Target, a large polyvalent protein-associated domain-containing protein from Eubacteriales: MEGMFLPVLSHFQNENIWIASDGKLRYQVSPVTVEKEDGTKEELLIGETWEGPWSREFSEIEAVEEFPMTDDGIEELRAWLILESMDINARPDKSLEENMARREAAIQARKDAENKEEEGN

Starting antibody Fv: VH: EVQLVESGPSLVKPSQTLSLTCSVTGDSIKLGALNWIRKFPGNKLEFMGYIFGTRPIKYKPSLKSRISITRDTSKNQYFLQLNSVTAEDTATYYCARSAVDLDNRRSYIDYWGQGTSVTVSS VL: DIQMTQTTSSLSASLGDGITISCRASQDIGNRLNWYQQKPDGTVKLLIYYADNLHSGVPSRFSGSGSGTDYSLTISNLEQEDIATYFCQQSFISGITFGGGTKLEIK

Here is the predicted structure of the unmutated complex.
Amino acid sequence: MEGMFLPVLSHFQNENIWIASDGKLRYQVSPVTVEKEDGTKEELLIGETWEGPWSREFSEIEAVEEFPMTDDGIEELRAWLILESMDINARPDKSLEENMARREAAIQARKDAENKEEEGN
Amino acid sequence: EVQLVESGPSLVKPSQTLSLTCSVTGDSIKLGALNWIRKFPGNKLEFMGYIFGTRPIKYKPSLKSRISITRDTSKNQYFLQLNSVTAEDTATYYCARSAVDLDNRRSYIDYWGQGTSVTVSS
Amino acid sequence: DIQMTQTTSSLSASLGDGITISCRASQDIGNRLNWYQQKPDGTVKLLIYYADNLHSGVPSRFSGSGSGTDYSLTISNLEQEDIATYFCQQSFISGITFGGGTKLEIK
Repeated sequence: MEGMFLPVLSHFQNENIWIASDGKLRYQVSPVTVEKEDGTKEELLIGETWEGPWSREFSEIEAVEEFPMTDDGIEELRAWLILESMDINARPDKSLEENMARREAAIQARKDAENKEEEGN
Repeated sequence: EVQLVESGPSLVKPSQTLSLTCSVTGDSIKLGALNWIRKFPGNKLEFMGYIFGTRPIKYKPSLKSRISITRDTSKNQYFLQLNSVTAEDTATYYCARSAVDLDNRRSYIDYWGQGTSVTVSS
Repeated sequence: DIQMTQTTSSLSASLGDGITISCRASQDIGNRLNWYQQKPDGTVKLLIYYADNLHSGVPSRFSGSGSGTDYSLTISNLEQEDIATYFCQQSFISGITFGGGTKLEIK
């Protein structure tokens, strides 16, 4: 078995995201800058995971984790993704009917969240 | 050689929080997980949760609402908190280190603490 | 969750005998099965990992076998120090689960 591929640090330092899969696992890694309480800035990598077969926008995000934007942070993120993959890939296969229902539920959940935001002044 | 030692109170009253410490000595754990496992009277083993690095990765679902696993990296210590205990939480508690083989996607518990007995009673 | 079943909760044998302890998983676990020994004083150690790999320092009279859902631990030439409870454990999926244990006694 081989490890989870992630791009080198400069990919993320250049503000690029990474989207990929490993069997039933789907994941996205996004660079982000966060302002701390003392006004200093921290550069992070955000890992997000979900069960396929659909893309992020049609899926329920199951796990979200932050990592430092460093070479060590990428290796920690890689290890985390492999652990998440072992969990997700152990699940029974779902039928097309089950997966279509999951897709529709995720679409509806995002529409409901958007409606709440529009109603705020 | 890695050694694990559990410490904490041997008697806790119902509704209180059980707090245990696992002290780890020996070489640094590079790609391992620290598990909390308990053995009930009657010799049944139950996995409670594990932490990888500083992240709790998984809690047993039935415990998720009242368990917390944390690490103090400066002292190589791990902590278990179990809130709102009852007599059913009476057990011997172990911390245990898993070797995690990420390349082959397998793990096994290669070092166990000696265990610490905890009784929950009025 | 994957259920791990050890249908024999207690086993009696004589010194020098061979015994086999069985473990069944509720689904195929792809040899991701470990065996542990718990002595009467409560201490626990690893015997076998990934179905059939002998852990360092474990006597060669211990061996593991099986695949898919059915696994076994064999102890040949039983010695007094083998008095213990033996647990199987799956280590792959949605948590870690243990079998109910098999207590070995010497008659």

The site centres on the target's helical stretch from Glu75 to Ala90, where hydrophobic Ala79, Trp80, Ile82, Leu83 and Met86 lie among charged residues. Nearby are Asp22 and Glu65 to Phe67 on strands, and a loop around Gly3. Antibody residues are numbered sequentially along each chain and labelled heavy-chain or light-chain; all others are the target's. Every structure and binding outcome here is computed, and none is measured.

## Step 1: Light-chain 92

Would leucine in place of light-chain Phe92 mature affinity?

Prediction: No, affinity stays about flat.

Both side chains rest against Ala90 from CDR-L3, so this small hydrophobic contact seems not to need a ring. The starting antibody remains the working design.

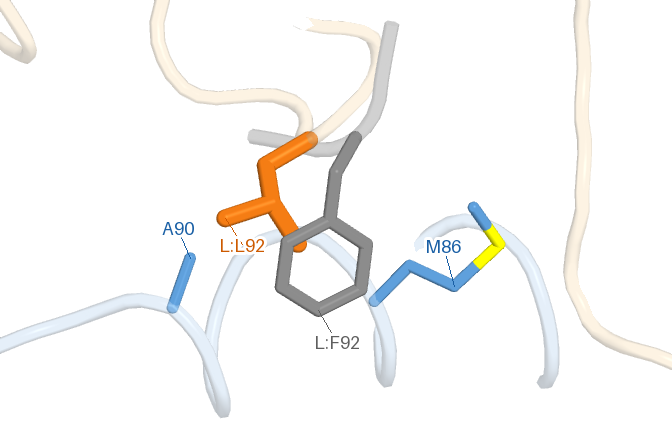
Leucine in place of light-chain Phe92 near Met86 and Ala90, with the old side chain gray, the new one orange and target residues blue. Throughout, dashed lines are the polar contacts of just the one model drawn; only those that persist from model to model count as bonds in the text.

## Step 2: Heavy-chain 56

Does isoleucine in place of heavy-chain Pro56 make a stronger or weaker binder?

Prediction: Stronger.

The CDR-H2 proline has no lasting contact, whereas isoleucine reaches Trp80, probably covering some of its aromatic surface. Heavy-chain Thr54 gains a hydrogen bond to Glu76, though heavy-chain Arg55 loses its salt bridge to Glu65. The change is kept.

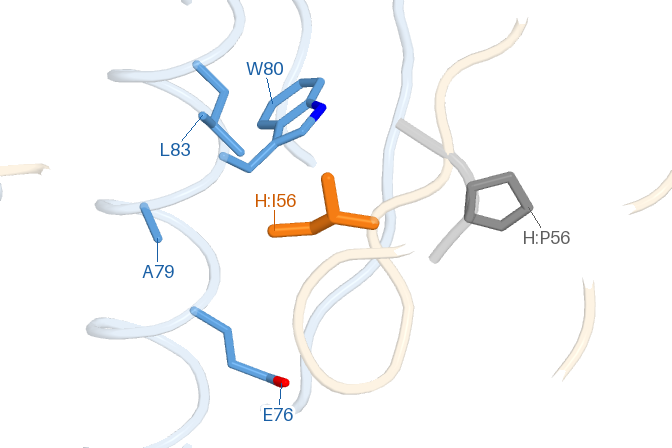
Isoleucine in place of heavy-chain Pro56 near Glu76, Ala79, Trp80 and Leu83, with the old binder laid onto the new pose.

## Step 3: Heavy-chain 99

Is leucine in place of heavy-chain Ala99 neutral for binding?

Prediction: Yes, about neutral.

Neither residue engages the target from this CDR-H3 position, so the extra bulk apparently buys nothing. Alanine stays.

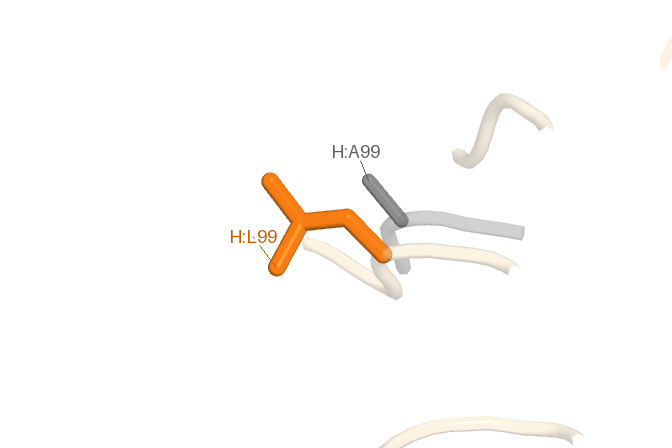
Leucine in place of heavy-chain Ala99, with no target residue close enough to draw.

## Step 4: Heavy-chain 52, 56, 102 and 105

Is binding better, worse or tied with heavy-chain serine in place of Phe52, proline in place of Ile56, valine in place of Leu102 and asparagine in place of Arg105?

Prediction: Far worse.

The old side chains together cover Ala79, Trp80, Ile82, Leu83 and Met86, and the arginine pairs with Asp22. The variant cannot be placed reliably on the target. Shrinking so many contacts at once is a plausible cause, but no single change can be blamed. All are dropped.

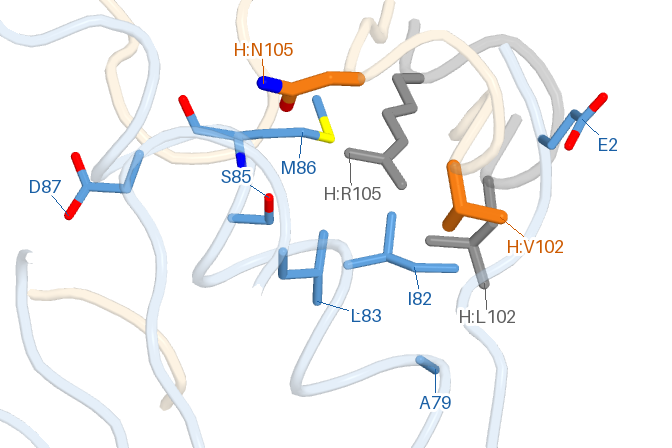
Heavy-chain asparagine in place of Arg105 and valine in place of Leu102 near Ala79, Ile82 and Met86, with the variant laid onto the earlier pose.

## Step 5: Heavy-chain 105

With valine in place of heavy-chain Arg105, does the antibody hold on as well as before?

Prediction: No, it holds on less well.

From CDR-H3, arginine forms a salt bridge with Asp22, hydrogen-bonds to Ser85 and lies against Ile82 and Met86. Valine keeps only Ile82, and gains and losses follow elsewhere. A short, branched, nonpolar side chain seems a poor fit for this partly polar patch. Arginine stays.

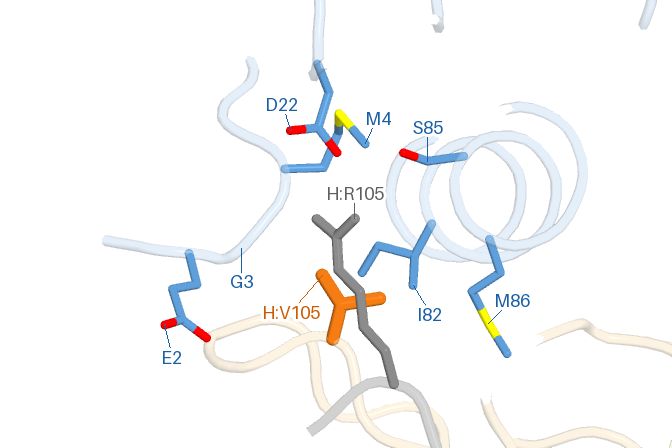
Valine in place of heavy-chain Arg105 near Asp22, Ile82, Ser85 and Met86.

## Step 6: Heavy-chain 52

Is leucine in place of heavy-chain Phe52 bad news for binding?

Prediction: No, it is good news.

Phenylalanine presses against Ala79 and Leu83, while leucine only grazes them and Glu76. The benefit may be indirect, with a smaller side chain letting CDR-H2 settle: heavy-chain Tyr50 now meets Leu83, and the backbone of heavy-chain Arg55 hydrogen-bonds to Glu76. Some light-chain contacts with Asp87 and Ala90 disappear. Leucine joins the working design.

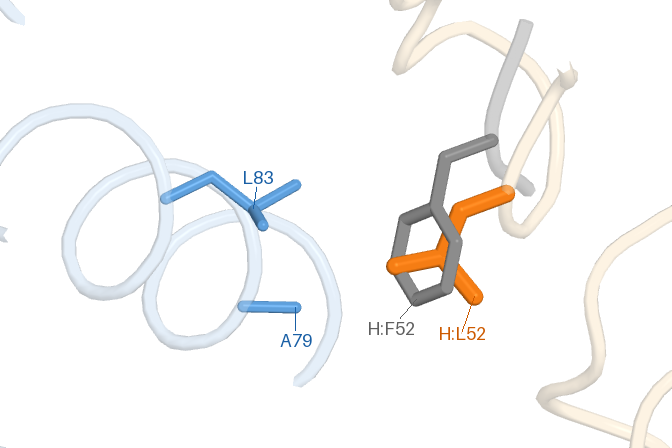
Leucine in place of heavy-chain Phe52 beside Ala79 and Leu83.

## Step 7: Heavy-chain 52 and 102, light-chain 94

Would glycine in place of heavy-chain Leu52, phenylalanine in place of heavy-chain Leu102 and threonine in place of light-chain Ser94 mature affinity?

Prediction: No, they erode it severely.

Beforehand, Leu52 skims the helix, Leu102 meets Ala79 and Ile82, and Ser94 meets Met86. Afterwards, no dependable binding arrangement emerges. Glycine may loosen CDR-H2, or the larger residues may crowd the helix; these possibilities cannot be separated. None is kept.

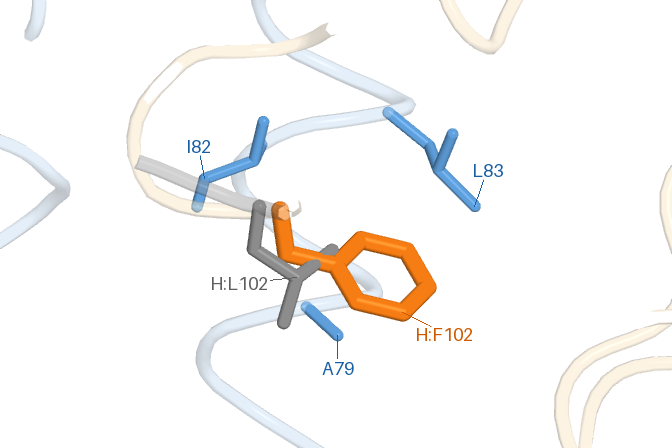
Phenylalanine in place of heavy-chain Leu102 near Ala79, Ile82 and Leu83.

## Step 8: Heavy-chain 31, 34 and 105

Is the binder stronger or weaker with heavy-chain alanine in place of Leu31, tryptophan in place of Leu34 and glutamine in place of Arg105?

Prediction: Much weaker.

Glutamine stays against Ile82 and Met86 but gives up the Asp22 salt bridge. Neither CDR-H1 position contacts the target consistently, before or after, although a bulky tryptophan could disturb the antibody's own packing. The contacts alone do not settle the cause, and the set is discarded.

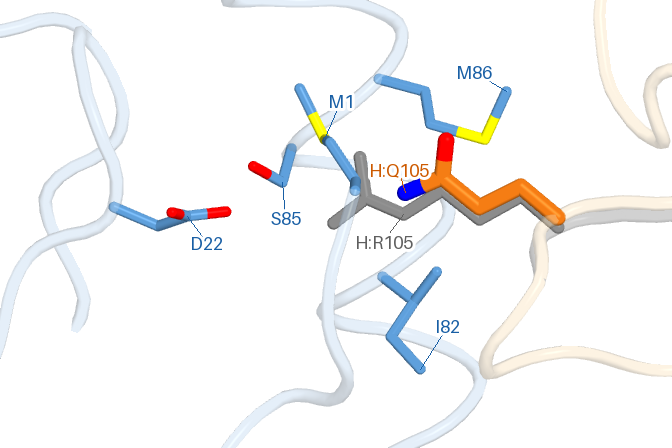
Glutamine in place of heavy-chain Arg105 near Asp22, Ile82 and Met86.

## Step 9: Heavy-chain 54 and 107, light-chain 92

Are aspartate in place of heavy-chain Thr54, threonine in place of heavy-chain Ser107 and tyrosine in place of light-chain Phe92 together neutral for binding?

Prediction: No, they are beneficial.

Aspartate loses threonine's hydrogen bonds to Glu76. However, the new threonine reaches Met86, perhaps through its extra methyl group, and tyrosine lies against Ala90 where phenylalanine had shifted to Met86. Heavy-chain Leu52 now sits firmly on Ala79 and Trp80. Improved hydrophobic packing may outweigh the lost bonds, but the credit belongs to the set, and all three carry forward.

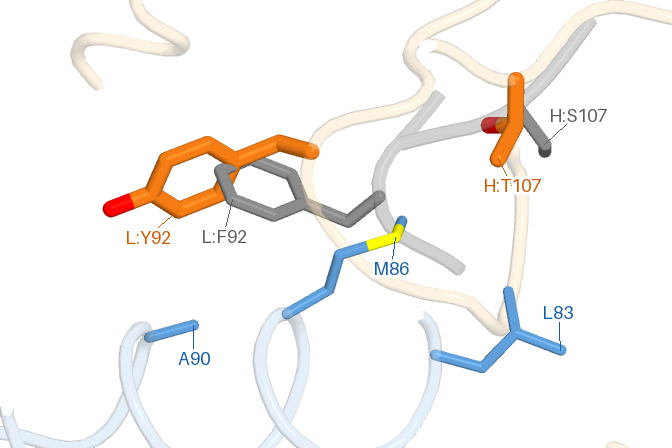
Tyrosine in place of light-chain Phe92 and threonine in place of heavy-chain Ser107 near Leu83, Met86 and Ala90, with the old binder laid onto the new pose.

## Step 10: Heavy-chain 31 and 105, light-chain 30

Is binding better, worse or tied with alanine in place of heavy-chain Leu31, glutamine in place of heavy-chain Arg105 and serine in place of light-chain Gly30?

Prediction: About tied.

Alanine weakens leucine's contact with Glu75. Glutamine keeps Gly3 and Ile82 but loses arginine's links to Met1, Glu2, Met4 and Asp22. Light-chain position 30 stays out of contact. Both heavy-chain changes also appear in step 8, which casts suspicion on the tryptophan there, though the background differs. The working design is unchanged.

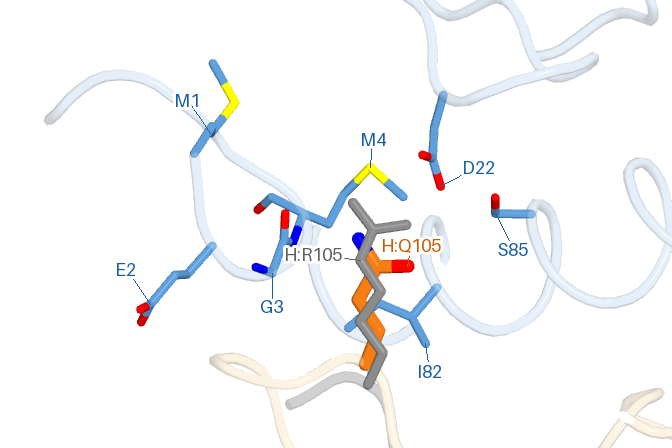
Glutamine in place of heavy-chain Arg105 near Gly3, Asp22 and Ile82.

## Step 11: Heavy-chain 30 and 105, light-chain 91 and 95

Take heavy-chain proline in place of Lys30 and glutamine in place of Arg105, plus light-chain alanine in place of Ser91 and glutamate in place of Gly95. Does the antibody hold on as well as before?

Prediction: Yes, and even better.

Glutamine again keeps only Gly3 and Ile82. Position 30 stays clear of the target, alanine brushes Met86 as serine does, and glutamate loses glycine's faint contact with Asp87. These contacts do not explain the gain, though they suggest the Asp22 salt bridge is dispensable here. All four changes are kept.

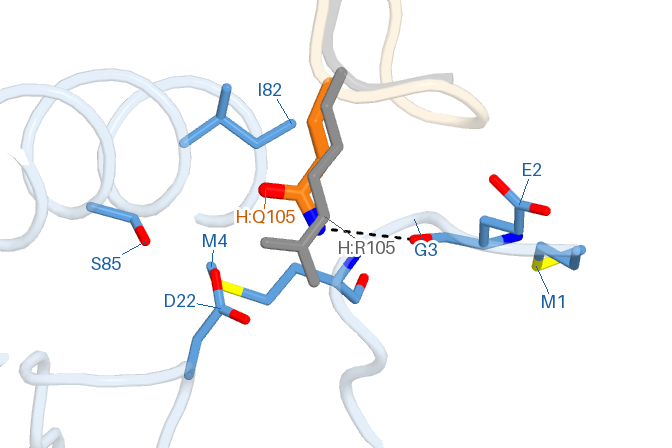
Glutamine in place of heavy-chain Arg105 beside Glu2, Gly3, Met4, Asp22 and Ile82.

## Step 12: Heavy-chain 107, light-chain 91 and 93

Are proline in place of heavy-chain Thr107, valine in place of light-chain Ala91 and leucine in place of light-chain Ile93 bad news for binding?

Prediction: Yes, very bad news.

Proline presses more closely on Leu83 and Met86 than threonine, and both light-chain positions keep their glancing contacts around Met86. Yet heavy-chain Leu102 loses Ala79 and its backbone hydrogen bond to Arg78, and heavy-chain Leu31 loses Glu76. Proline may reshape CDR-H3, or valine may crowd it. The set is dropped.

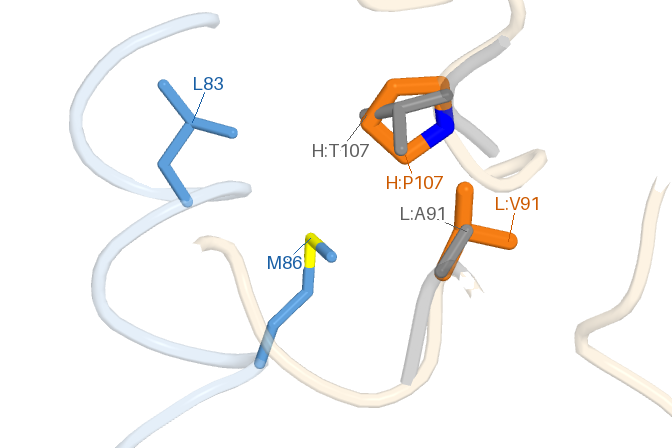
Proline in place of heavy-chain Thr107 and valine in place of light-chain Ala91 near Leu83 and Met86.

## Step 13: Heavy-chain 53

Would leucine in place of heavy-chain Gly53 mature affinity?

Prediction: No, affinity stays about level.

Leucine firms up glycine's marginal contact with Glu76, but neighbouring heavy-chain Leu52 loses Ala79. The two effects may cancel, and glycine stays.

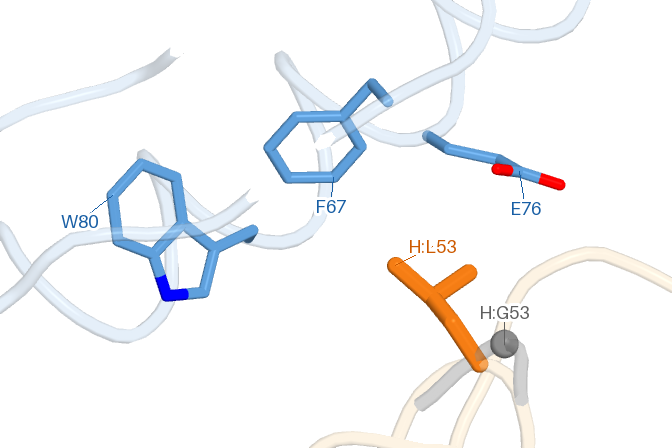
Leucine in place of heavy-chain Gly53 near Phe67, Glu76 and Trp80.

## Step 14: Heavy-chain 102

Does glycine in place of heavy-chain Leu102 make a stronger or weaker binder?

Prediction: Neither; it is about on par.

Leucine's contacts with Glu75, Arg78 and Ala79 give way to a hydrogen bond between the glycine backbone and that of Gly3. Heavy-chain Val100 gains Leu83 and heavy-chain Thr107 settles on Met86, while heavy-chain Gln105 loses Gly3. CDR-H3 apparently compensates by rearranging. Leucine stays.

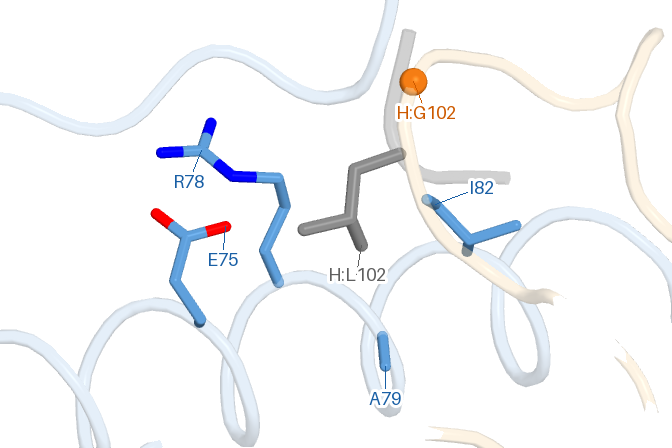
Glycine in place of heavy-chain Leu102 near Glu75, Arg78, Ala79 and Ile82.

## What the target wants

The best design comes from step 11 and combines the changes of steps 2, 6, 9 and 11. It is predicted to bind far better than the start, with a confidently modelled interface.

Final sequence: VH: EVQLVESGPSLVKPSQTLSLTCSVTGDSIPLGALNWIRKFPGNKLEFMGYILGDRIIKYKPSLKSRISITRDTSKNQYFLQLNSVTAEDTATYYCARSAVDLDNQRTYIDYWGQGTSVTVSS VL: DIQMTQTTSSLSASLGDGITISCRASQDIGNRLNWYQQKPDGTVKLLIYYADNLHSGVPSRFSGSGSGTDYSLTISNLEQEDIATYFCQQAYISEITFGGGTKLEIK

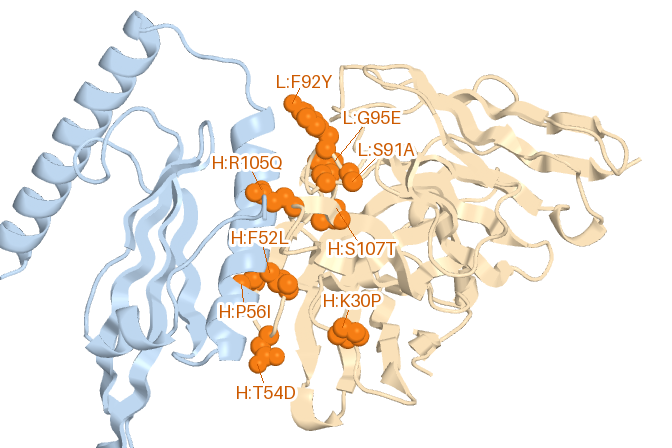
The final complex, with the target pale blue, the binder pale orange and side chains that differ from the start as orange spheres.

The predictions favor hydrophobic coverage of the helix. The clearest preferences are heavy-chain Ile56, against Trp80, Phe67 and Glu65, and leucine over phenylalanine at heavy-chain 52, against Ala79 and Trp80. Heavy-chain Tyr50 covers Leu83, heavy-chain Val100 covers Ala79 and Ile82, and light-chain Tyr92 covers Ala90. Heavy-chain Leu31 and Leu102 add contacts around Glu75, but both appear replaceable.

Polar groups complete the modelled interface, though their individual value is untested. Heavy-chain Lys58 and light-chain Ser94 engage Asp87, while heavy-chain Arg55 and the backbone of heavy-chain Asp103 hydrogen-bond to the backbones of Glu66 and Gly3, respectively. Heavy-chain 105 seems to suit a long polar side chain, with or without charge.

The predictions disfavor valine at heavy-chain 105 and shrinking several helix contacts together. Serine or glycine at heavy-chain 52, tryptophan at heavy-chain 34 and proline at heavy-chain 107 also warrant caution, although each is seen only alongside other changes.